# Mutating a minibinder against an AIG2-like domain

The surface this binder covers is a mix of greasy side chains and exposed backbone. On one side, a tryptophan and a leucine sit in a helix, with a phenylalanine in the loop just beyond. Nearby, a loop close to the N-terminus offers hydrogen-bonding groups, and another helix presents a phenylalanine between glutamates. The patch belongs to our target, a gamma-glutamylcyclotransferase AIG2-like domain-containing protein.

Target sequence: MLSLFVYGTLGPNRPNAHILENMGGTWATAYVHSELHAKGWGAALGFPGILLNENASTVQGFVFFSENLAQHWTMLDEFEGEGYVRSPVQATLIETGECINTWIYSLK

The starting design, a 94-residue minibinder: GLRGTMRRLREEVEKLGSEELERILDRLTRAMFRYARERTPENRREALRILRRFVDTHVEFRDRHPDPRLAETYERIIDILREIALPYLNVPFS

The predicted pose of the binder on its target:
């Protein structure tokens, strides 16, 4: 099953959760090893982006699991915009300790 | 609504005296209303492109003019730009 790790407004109970939830799917709390970086045009508005780094500390967020993600990657890439790239990442699910391969929008 | 939000932004931006920011704001205002009238991906992309340019230009201006008397104005502008990005354009910032 495809999934996407989010750390900003796409998360549950956040302003843009409907973008994902309208696809149908489920949430799990998770973390990734990465740096929150005060770069990207959103940083000035209070939304630092992620730069992946396996040796960095953790950033907590949420993994969205959905059978329908494949149909929506083009829309999501457009929605996130040119400052972000969809990248593979390893996330750890907090409730189970399971480590999964998932996707993230990280800074270019 | 959006008309009030854009009016508040213009009022704060005019306090800065930057002709460049005022010109970009005119373009942003038109793009935001176009998107409000016709909610297409193309219109959203255009509004976001202009918003990004405005944010970058505003940050550059603020960095060059660290006047304590403008500190609250800069803060209010950022608050309004966040209002535009989140409820009006639904920018995810992931």
């Amino acid at each position: 099953m495809l999934s996407l790790f989010v750390y900003g407004t796409l998360g549950p109970n956040r302003p843009n959760a409907h973008i994902l939830e309208n696809m149908g799917g489920t949430w799990a709390t998770a973390y990734v090893h990465s740096e929150l970086h005060a770069k990207g045009w959103g940083a000035a508005l209070g939304f630092p982006g992620i730069l992946l780094n396996e040796n960095a500390s953790t950033v907590q967020g949420f993994v969205f699991f959905s059978e329908n993600l494949a149909q929506h990657w083009t829309m999501l890439d457009e929605f996130e915009g040119e400052g972000y790239v969809r990248s593979p990442v390893q996330a750890t699910l907090i409730e189970t300790g399971e480590c999964i391969n998932t996707w993230i929008y990280s800074l270019k | 609504g959006l008309r009030g939000t854009m009016r508040r932004l213009r009022e704060e931006v005019e306090k800065l005296g930057s002709e460049e920011l005022e010109r970009i704001l005119d373009r942003l205002t038109r793009a935001m209303f176009r998107y409000a009238r016709e909610r297409t991906p193309e219109n959203r992309r255009e509004a976001l492109r202009i918003l990004r340019r405005f944010v970058d230009t505003h940050v550059e201006f603020r960095d060059r003019h660290p006047d304590p008397r403008l500190a609250e104005t800069y803060e209010r502008i950022i608050d309004i730009l966040r209002e535009i990005a989140l409820p009006y354009l639904n920018v995810p910032f992931s």

Every structure and every shift in binding described here comes from computation, with no measurement to confirm it.

In the starting model, the binder's third helix lays L48, L51, R52 and V55 against target W41, while its R44 and R45 reach target F79 and E78. The fourth helix covers target L45 and F47 with I78, R82 and L86. The binder's tail, N90 to S94, runs along the target's G8 to L10 loop. Each trial mutates the best design so far, and mutations carry forward only if they improve on it.

## Trial 1: D to E at position 56

Would D to E at position 56 strengthen the binder's grip on the target? No, predicted binding stays roughly where it was.

Binder D56, in the third helix, only grazes target W41. Glutamate keeps the negative charge and reaches one carbon further, but makes the same glancing contact. The starting design stays.

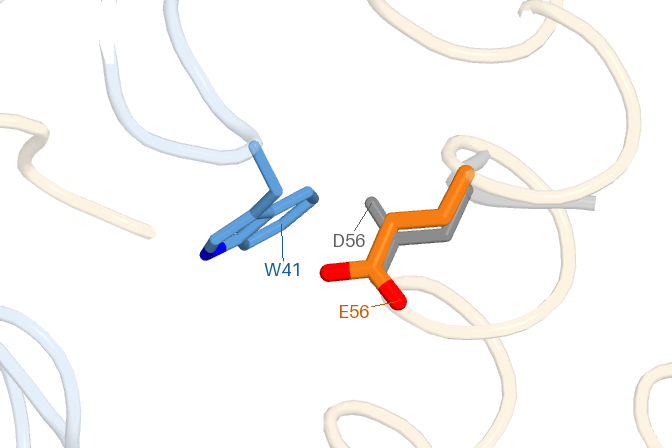
D to E at position 56, with the old side chain in gray, the new one in orange and target W41 in blue. The close-ups each come from a single predicted structure, whose polar contacts are dashed; the discussion ignores those that don't recur across predictions.

## Trial 2: L to I at position 48, F to L at position 93

Would L to I at position 48, with F to L at position 93, compromise the binder's hold? Yes, it is predicted to loosen greatly.

Binder L48 rests on target W41, and F93 in the tail nestles against target W41, G42 and F47. The mutant cannot be placed reliably, so its contacts are unknown. Both replacements remain hydrophobic, which suggests a problem of shape, but this trial cannot assign it to either one. Both are dropped.

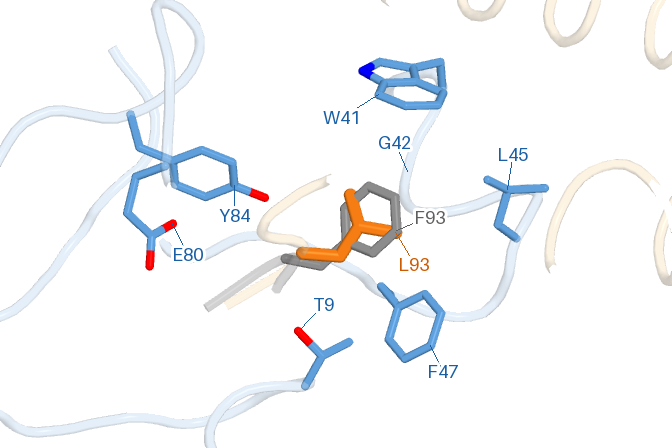
F to L at position 93, shown with target residues including W41, G42 and F47.

## Trial 3: L to F at position 51

Is L to F at position 51 a favorable change for binding? No, the prediction is strongly unfavorable.

Binder L51 is part of the third helix's cover over target W41. With phenylalanine there, no dependable bound arrangement emerges. A larger, rigid ring may not fit where leucine does, and leucine stays.

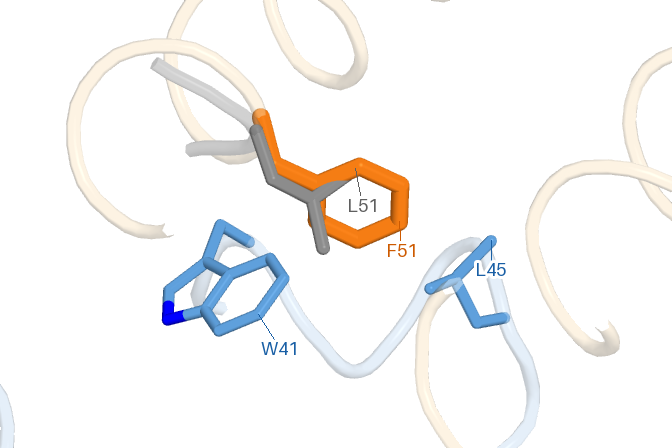
L to F at position 51, beside target W41 and L45.

## Trial 4: F to Y at position 93

Would F to Y at position 93 tighten the grip? No, it sharply weakens predicted binding.

Tyrosine adds only a hydroxyl to the ring that lies against target W41, G42 and F47, yet the binder's placement becomes uncertain. One plausible reading is that this snug, largely nonpolar site has neither room nor a partner for the hydroxyl. Binder F93 remains.

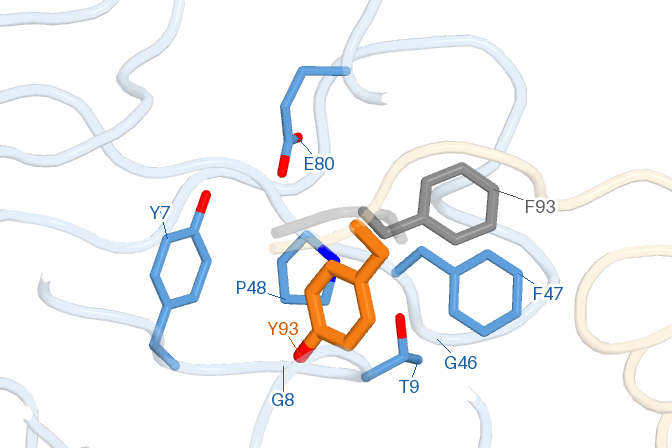
F to Y at position 93, with target residues including Y7, T9 and F47.

## Trial 5: R to F at position 82

Is R to F at position 82 likely to compromise the hold? Yes, the modelled hold suffers badly.

From the fourth helix, binder R82 hydrogen-bonds to the backbone of target L45 and leans on target F47. Phenylalanine could offer packing, but its side chain cannot donate that hydrogen bond. This may explain the loss, though there is no trustworthy mutant complex to inspect. Arginine is retained.

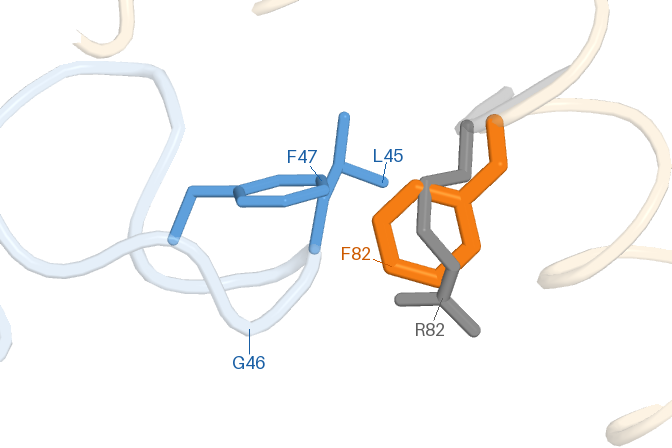
R to F at position 82, near target L45, G46 and F47.

## Trial 6: V to Y at position 55, L to N at position 86

Do V to Y at position 55 and L to N at position 86 favor binding? No, together they are predicted to be very unfavorable.

Binder V55 touches target W41, and binder L86 covers target F47. The first mutation adds bulk, while the second puts a polar amide in place of a greasy contact. Either could be why the mutant finds no convincing fit, and neither is kept.

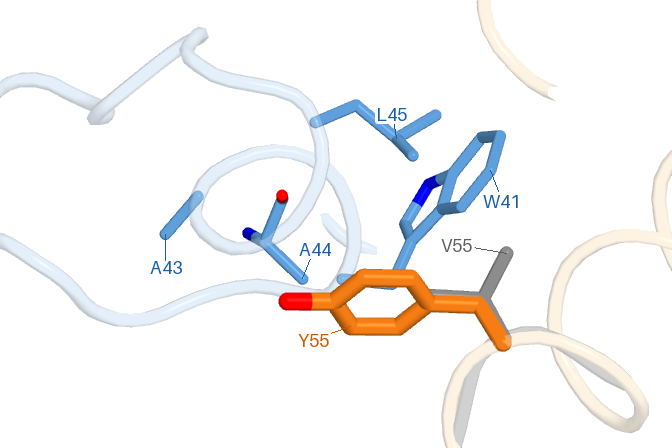
V to Y at position 55, with the variant laid onto the earlier design's pose near target W41, A43, A44 and L45.

## Trial 7: R to V at position 82, F to T at position 93

Would R to V at position 82 and F to T at position 93 strengthen the grip? No, the computed grip is far weaker.

Both original side chains meet target F47. Valine lacks arginine's reach and its hydrogen bond to target L45, and threonine is a small, polar substitute for a ring. Target F47 may be left poorly covered, but the mutant's position is too uncertain to tell. The pair is discarded.

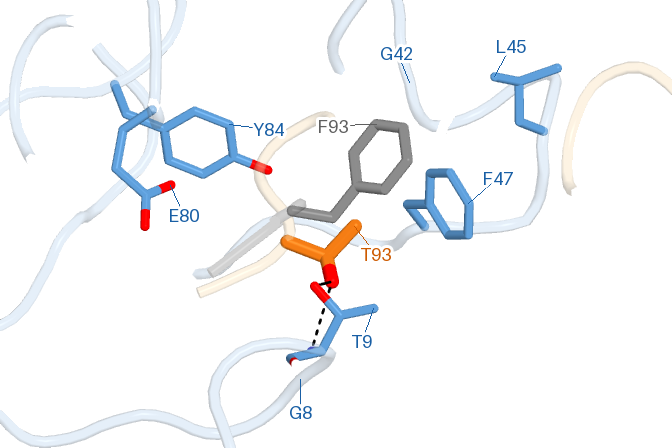
F to T at position 93, among target residues including T9, G42 and F47.

## Trial 8: R to K at position 82, F to D at position 93

Would R to K at position 82 and F to D at position 93 undermine the hold? Yes, a large loss is expected.

Lysine preserves the positive charge of binder R82, though not its flat, hydrogen-bonding head. Aspartate brings a charge to the site between target W41 and F47, where burying it would probably be costly. The new contacts are unresolved and the two effects cannot be separated. The starting design stands.

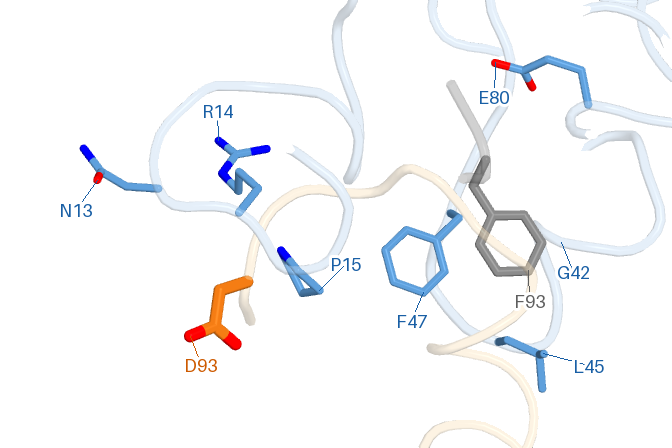
F to D at position 93, with the variant laid onto the earlier design's pose near target residues including G42, F47 and E80.

## Trial 9: L to F at position 51, S to K at position 94

Is L to F at position 51 favorable when paired with S to K at position 94? No, the pair is strongly unfavorable in the prediction.

Binder S94 tucks against target Y7, and its backbone hydrogen-bonds with target G8, T9, L10 and E80. A long lysine might disturb that network, but the mutant has no reliable docking to show it. Since the mutation at 51, beside target W41, does severe predicted harm alone, lysine's share is unknown. Neither carries forward.

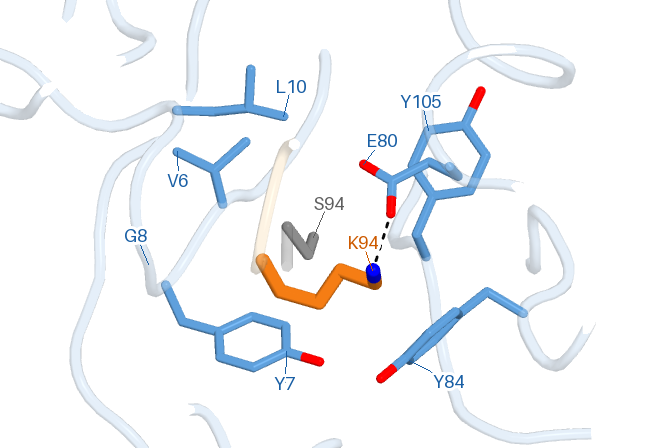
S to K at position 94, with target residues including Y7, G8, L10 and E80.

## Trial 10: F to V at position 93

Would F to V at position 93 improve the grip? No, modelled binding falls steeply.

Valine is hydrophobic but short, and probably cannot span target W41, G42 and F47 as the ring does. No clear binding mode appears. Taken with the tyrosine result, this suggests the site selects for shape as well as greasiness. Phenylalanine stays.

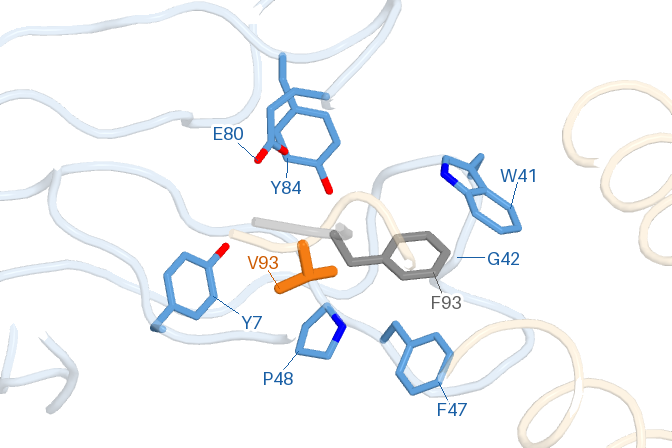
F to V at position 93, facing target residues including W41, G42 and F47.

## Trial 11: R to Y at position 44

Would R to Y at position 44 compromise the hold? That is unlikely, as the predicted hold stays about the same.

Binder R44, in the third helix, lies against target F79 and hydrogen-bonds to its backbone. Tyrosine makes no lasting contact. The salt bridge from binder R45 to target E78 also goes, and binder P92 loses its backbone-to-backbone bond with target T9 and its packing against target L10.

In exchange, binder F93 settles against target T9 and bonds to its backbone, and binder S94 gains a hydrogen bond to target E80. These gains may offset the losses, but without an improvement the mutation is set aside.

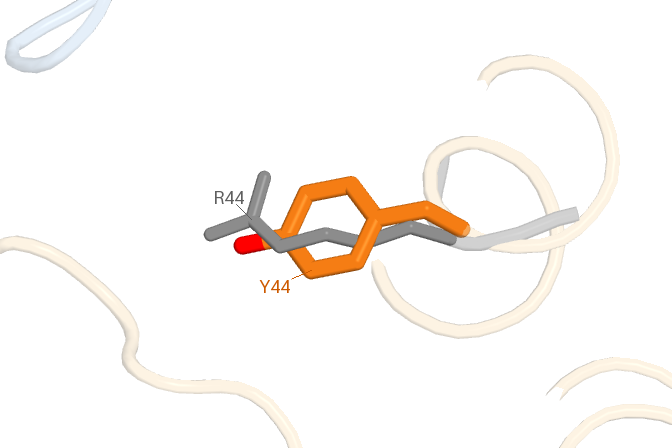
R to Y at position 44, with the old binder laid onto the new pose and no target residue close enough to draw.

## Trial 12: L to F at position 81, F to W at position 93

Are L to F at position 81 and F to W at position 93 favorable for binding? No, they are computed to be highly unfavorable.

Binder L81, in the fourth helix, only brushes target L45, whereas binder F93 fits closely against target W41, G42 and F47. Both mutations add bulk, so crowding is a reasonable guess, though no credible complex shows where. Both are rejected.

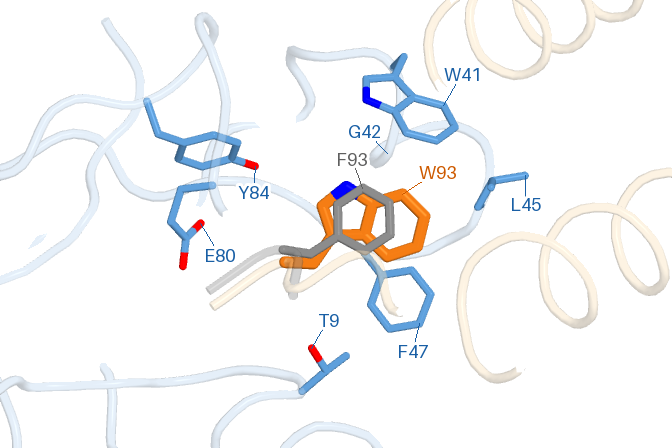
F to W at position 93, alongside target residues including W41, G42 and F47.

## Trial 13: L to F at position 86

Would L to F at position 86 strengthen the grip? No, it weakens the predicted grip, though less severely than the same swap at position 51.

Binder L86 sits against target F47. Aromatic rings can pack well together, but they need suitable spacing and angles, and this mutant's placement is uncertain. Leucine may simply match the available space better, and it is retained.

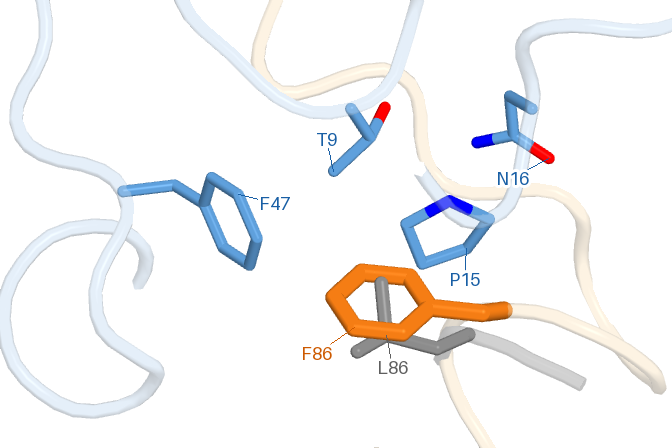
L to F at position 86, near target T9, P15, N16 and F47.

## Trial 14: S to L at position 94

Is S to L at position 94 likely to loosen the hold? Yes, predicted binding is weaker.

Leucine has the same backbone groups that binder S94 uses to bond with target G8, T9, L10 and E80, but it needs more room beside target Y7. The bulk may push the chain end out of line, although the mutant's contacts cannot be read with confidence. Serine stays.

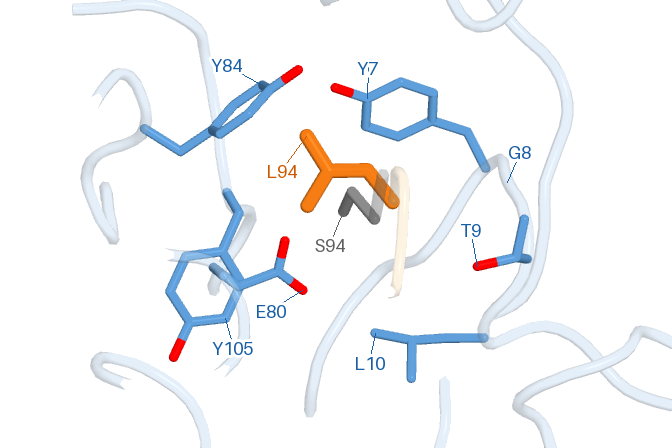
S to L at position 94, with target residues including Y7, G8, T9, L10 and E80.

## Trial 15: L to V at position 48

Is L to V at position 48 a favorable change? Yes, it is predicted to be strongly favorable.

Valine rests against target W41 just as leucine does, so the contacts alone do not explain the gain. Perhaps a side chain one carbon shorter lets the third helix sit more comfortably on the tryptophan. The isoleucine in trial 2 is no test of this idea, because it comes with a mutation at 93. The V48 variant becomes the best design so far.

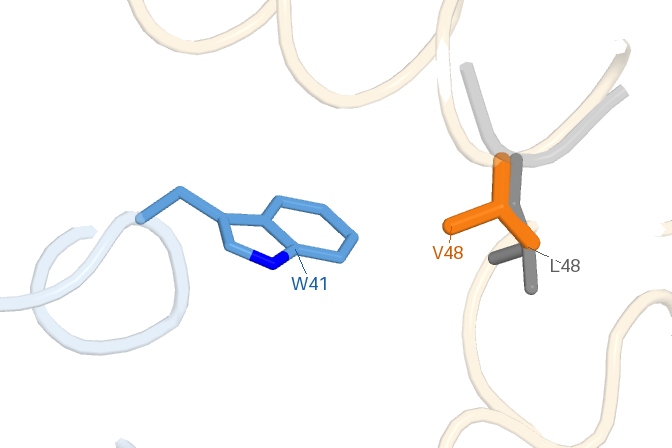
L to V at position 48, next to target W41.

## Trial 16: D to P at position 56

Would D to P at position 56 strengthen the V48 design's grip? No, the modelled grip is much weaker.

The faint contact between binder D56 and target W41 disappears. So does the packing of binder V48 against target W41, and of binder R82 against target F47. Glutamate is tolerated here, so the likely trouble is proline's backbone, which lacks the amide hydrogen a helix relies on and may distort it. Aspartate is kept.

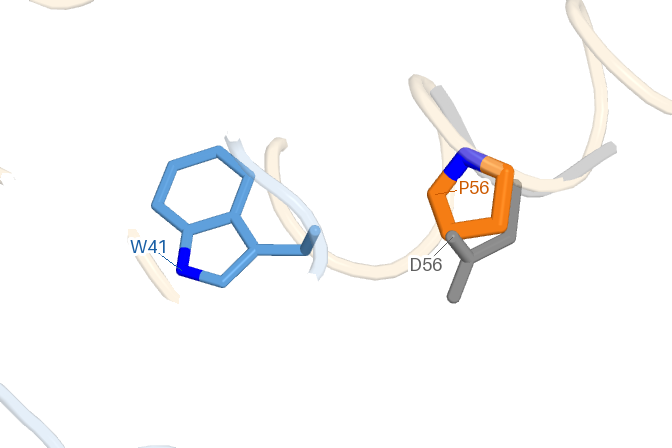
D to P at position 56, shown with target W41.

## Trial 17: V to G at position 55, L to F at position 81

Would V to G at position 55 and L to F at position 81 compromise the hold? Yes, and the predicted loss is large.

In the best design so far, binder V55 touches target W41 and L45, while binder L81 skims target L45. Glycine removes a packing side chain and tends to destabilize helices, and phenylalanine adds bulk. With no settled complex to examine, either could be responsible. Neither is adopted.

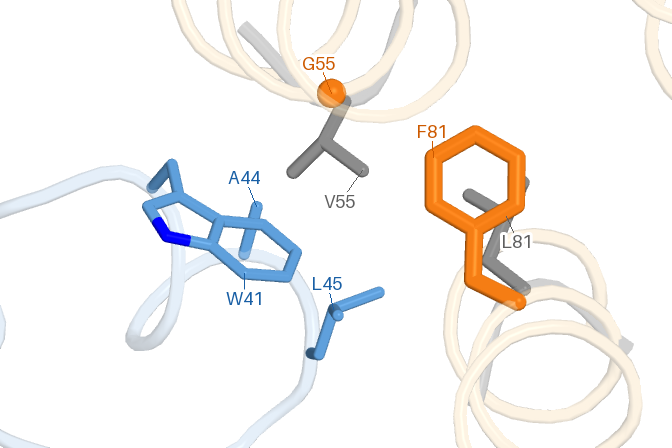
V to G at position 55 and L to F at position 81, with target W41, A44 and L45.

## Trial 18: R to E at position 30, P to A at position 87

Do R to E at position 30 and P to A at position 87 favor binding? Yes, the prediction is favorable.

Position 30 lies in the binder's second helix and position 87 in its fourth, and neither keeps contact with the target before or after. The gain appears in the tail, where binder N90 packs against target F79, a contact seen at the start but not steady in the V48 design.

Alanine might relax the helix leading into the tail, or the charge reversal might suit the binder's own surface. The trial does not separate them. Both join V48 in the best design so far.

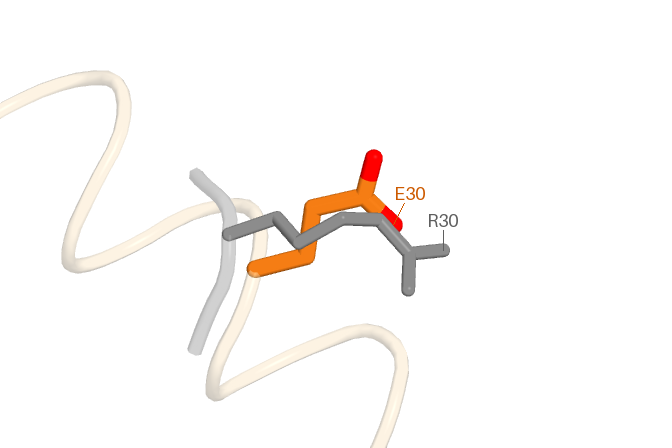
R to E at position 30, with no target residue near enough to draw.

## Trial 19: V to S at position 91

Would V to S at position 91 tighten the grip? No, it greatly weakens predicted binding.

Serine keeps the backbone hydrogen bond that binder V91 makes to target N16, but loses the packing against target W41. Binder N90 also leaves target F79, and binder P92 gives up its hydrogen bonds to target T9, although the backbone of binder F93 picks up a bond to that residue. Valine's greasy contact seems to help position the tail, so it stays.

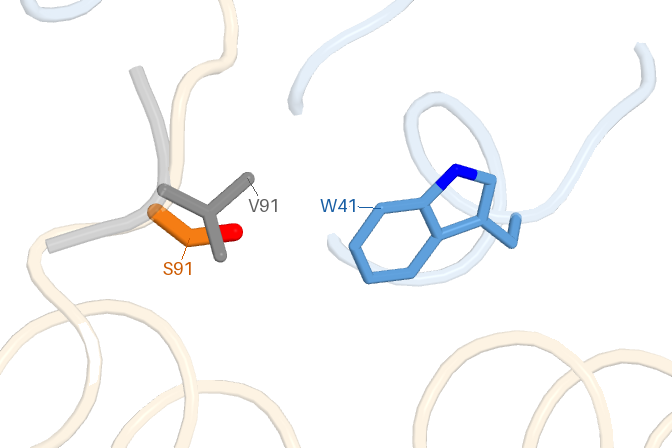
V to S at position 91, beside target W41.

## The resulting design

The overall best is the design from trial 18, carrying R to E at position 30, L to V at position 48 and P to A at position 87. It is predicted to bind far better than the start, and its interface is modelled with confidence.

Final sequence: GLRGTMRRLREEVEKLGSEELERILDRLTEAMFRYARERTPENRREAVRILRRFVDTHVEFRDRHPDPRLAETYERIIDILREIALAYLNVPFS

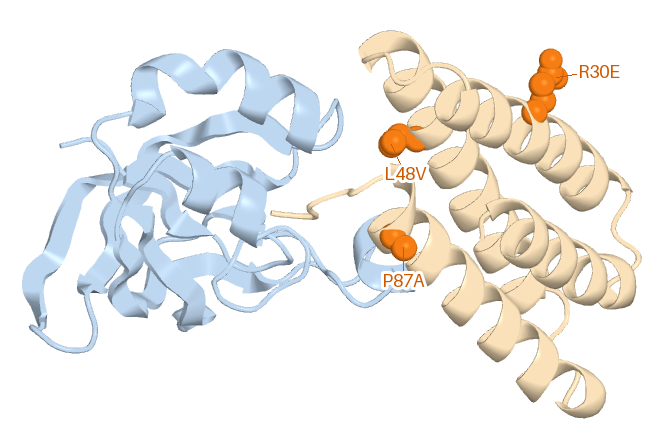
The whole final complex, with the target in pale blue, the binder in pale orange and the side chains that differ from the start as orange spheres.

## What this target wants from a binder

The predictions favor modestly sized aliphatic side chains around target W41: valine at binder positions 48, 55 and 91, and leucine at 51. Over target L45 and F47, they favor leucine at binder position 86 and arginine at 82, which both packs and hydrogen-bonds.

In the binder's tail, they favor phenylalanine at 93 and a small serine at 94, with the backbone of P92 and S94 bonded to the target's G8 to L10 loop. Every variant that replaces binder F93 is predicted to bind far worse, although only tyrosine and valine are tried alone.

There is some latitude at the edges, where binder position 56 accepts glutamate and 44 accepts tyrosine. The predictions argue against extra bulk at 51, 86 or 94, a small polar residue at 91, and proline at 56 in the helix that covers target W41.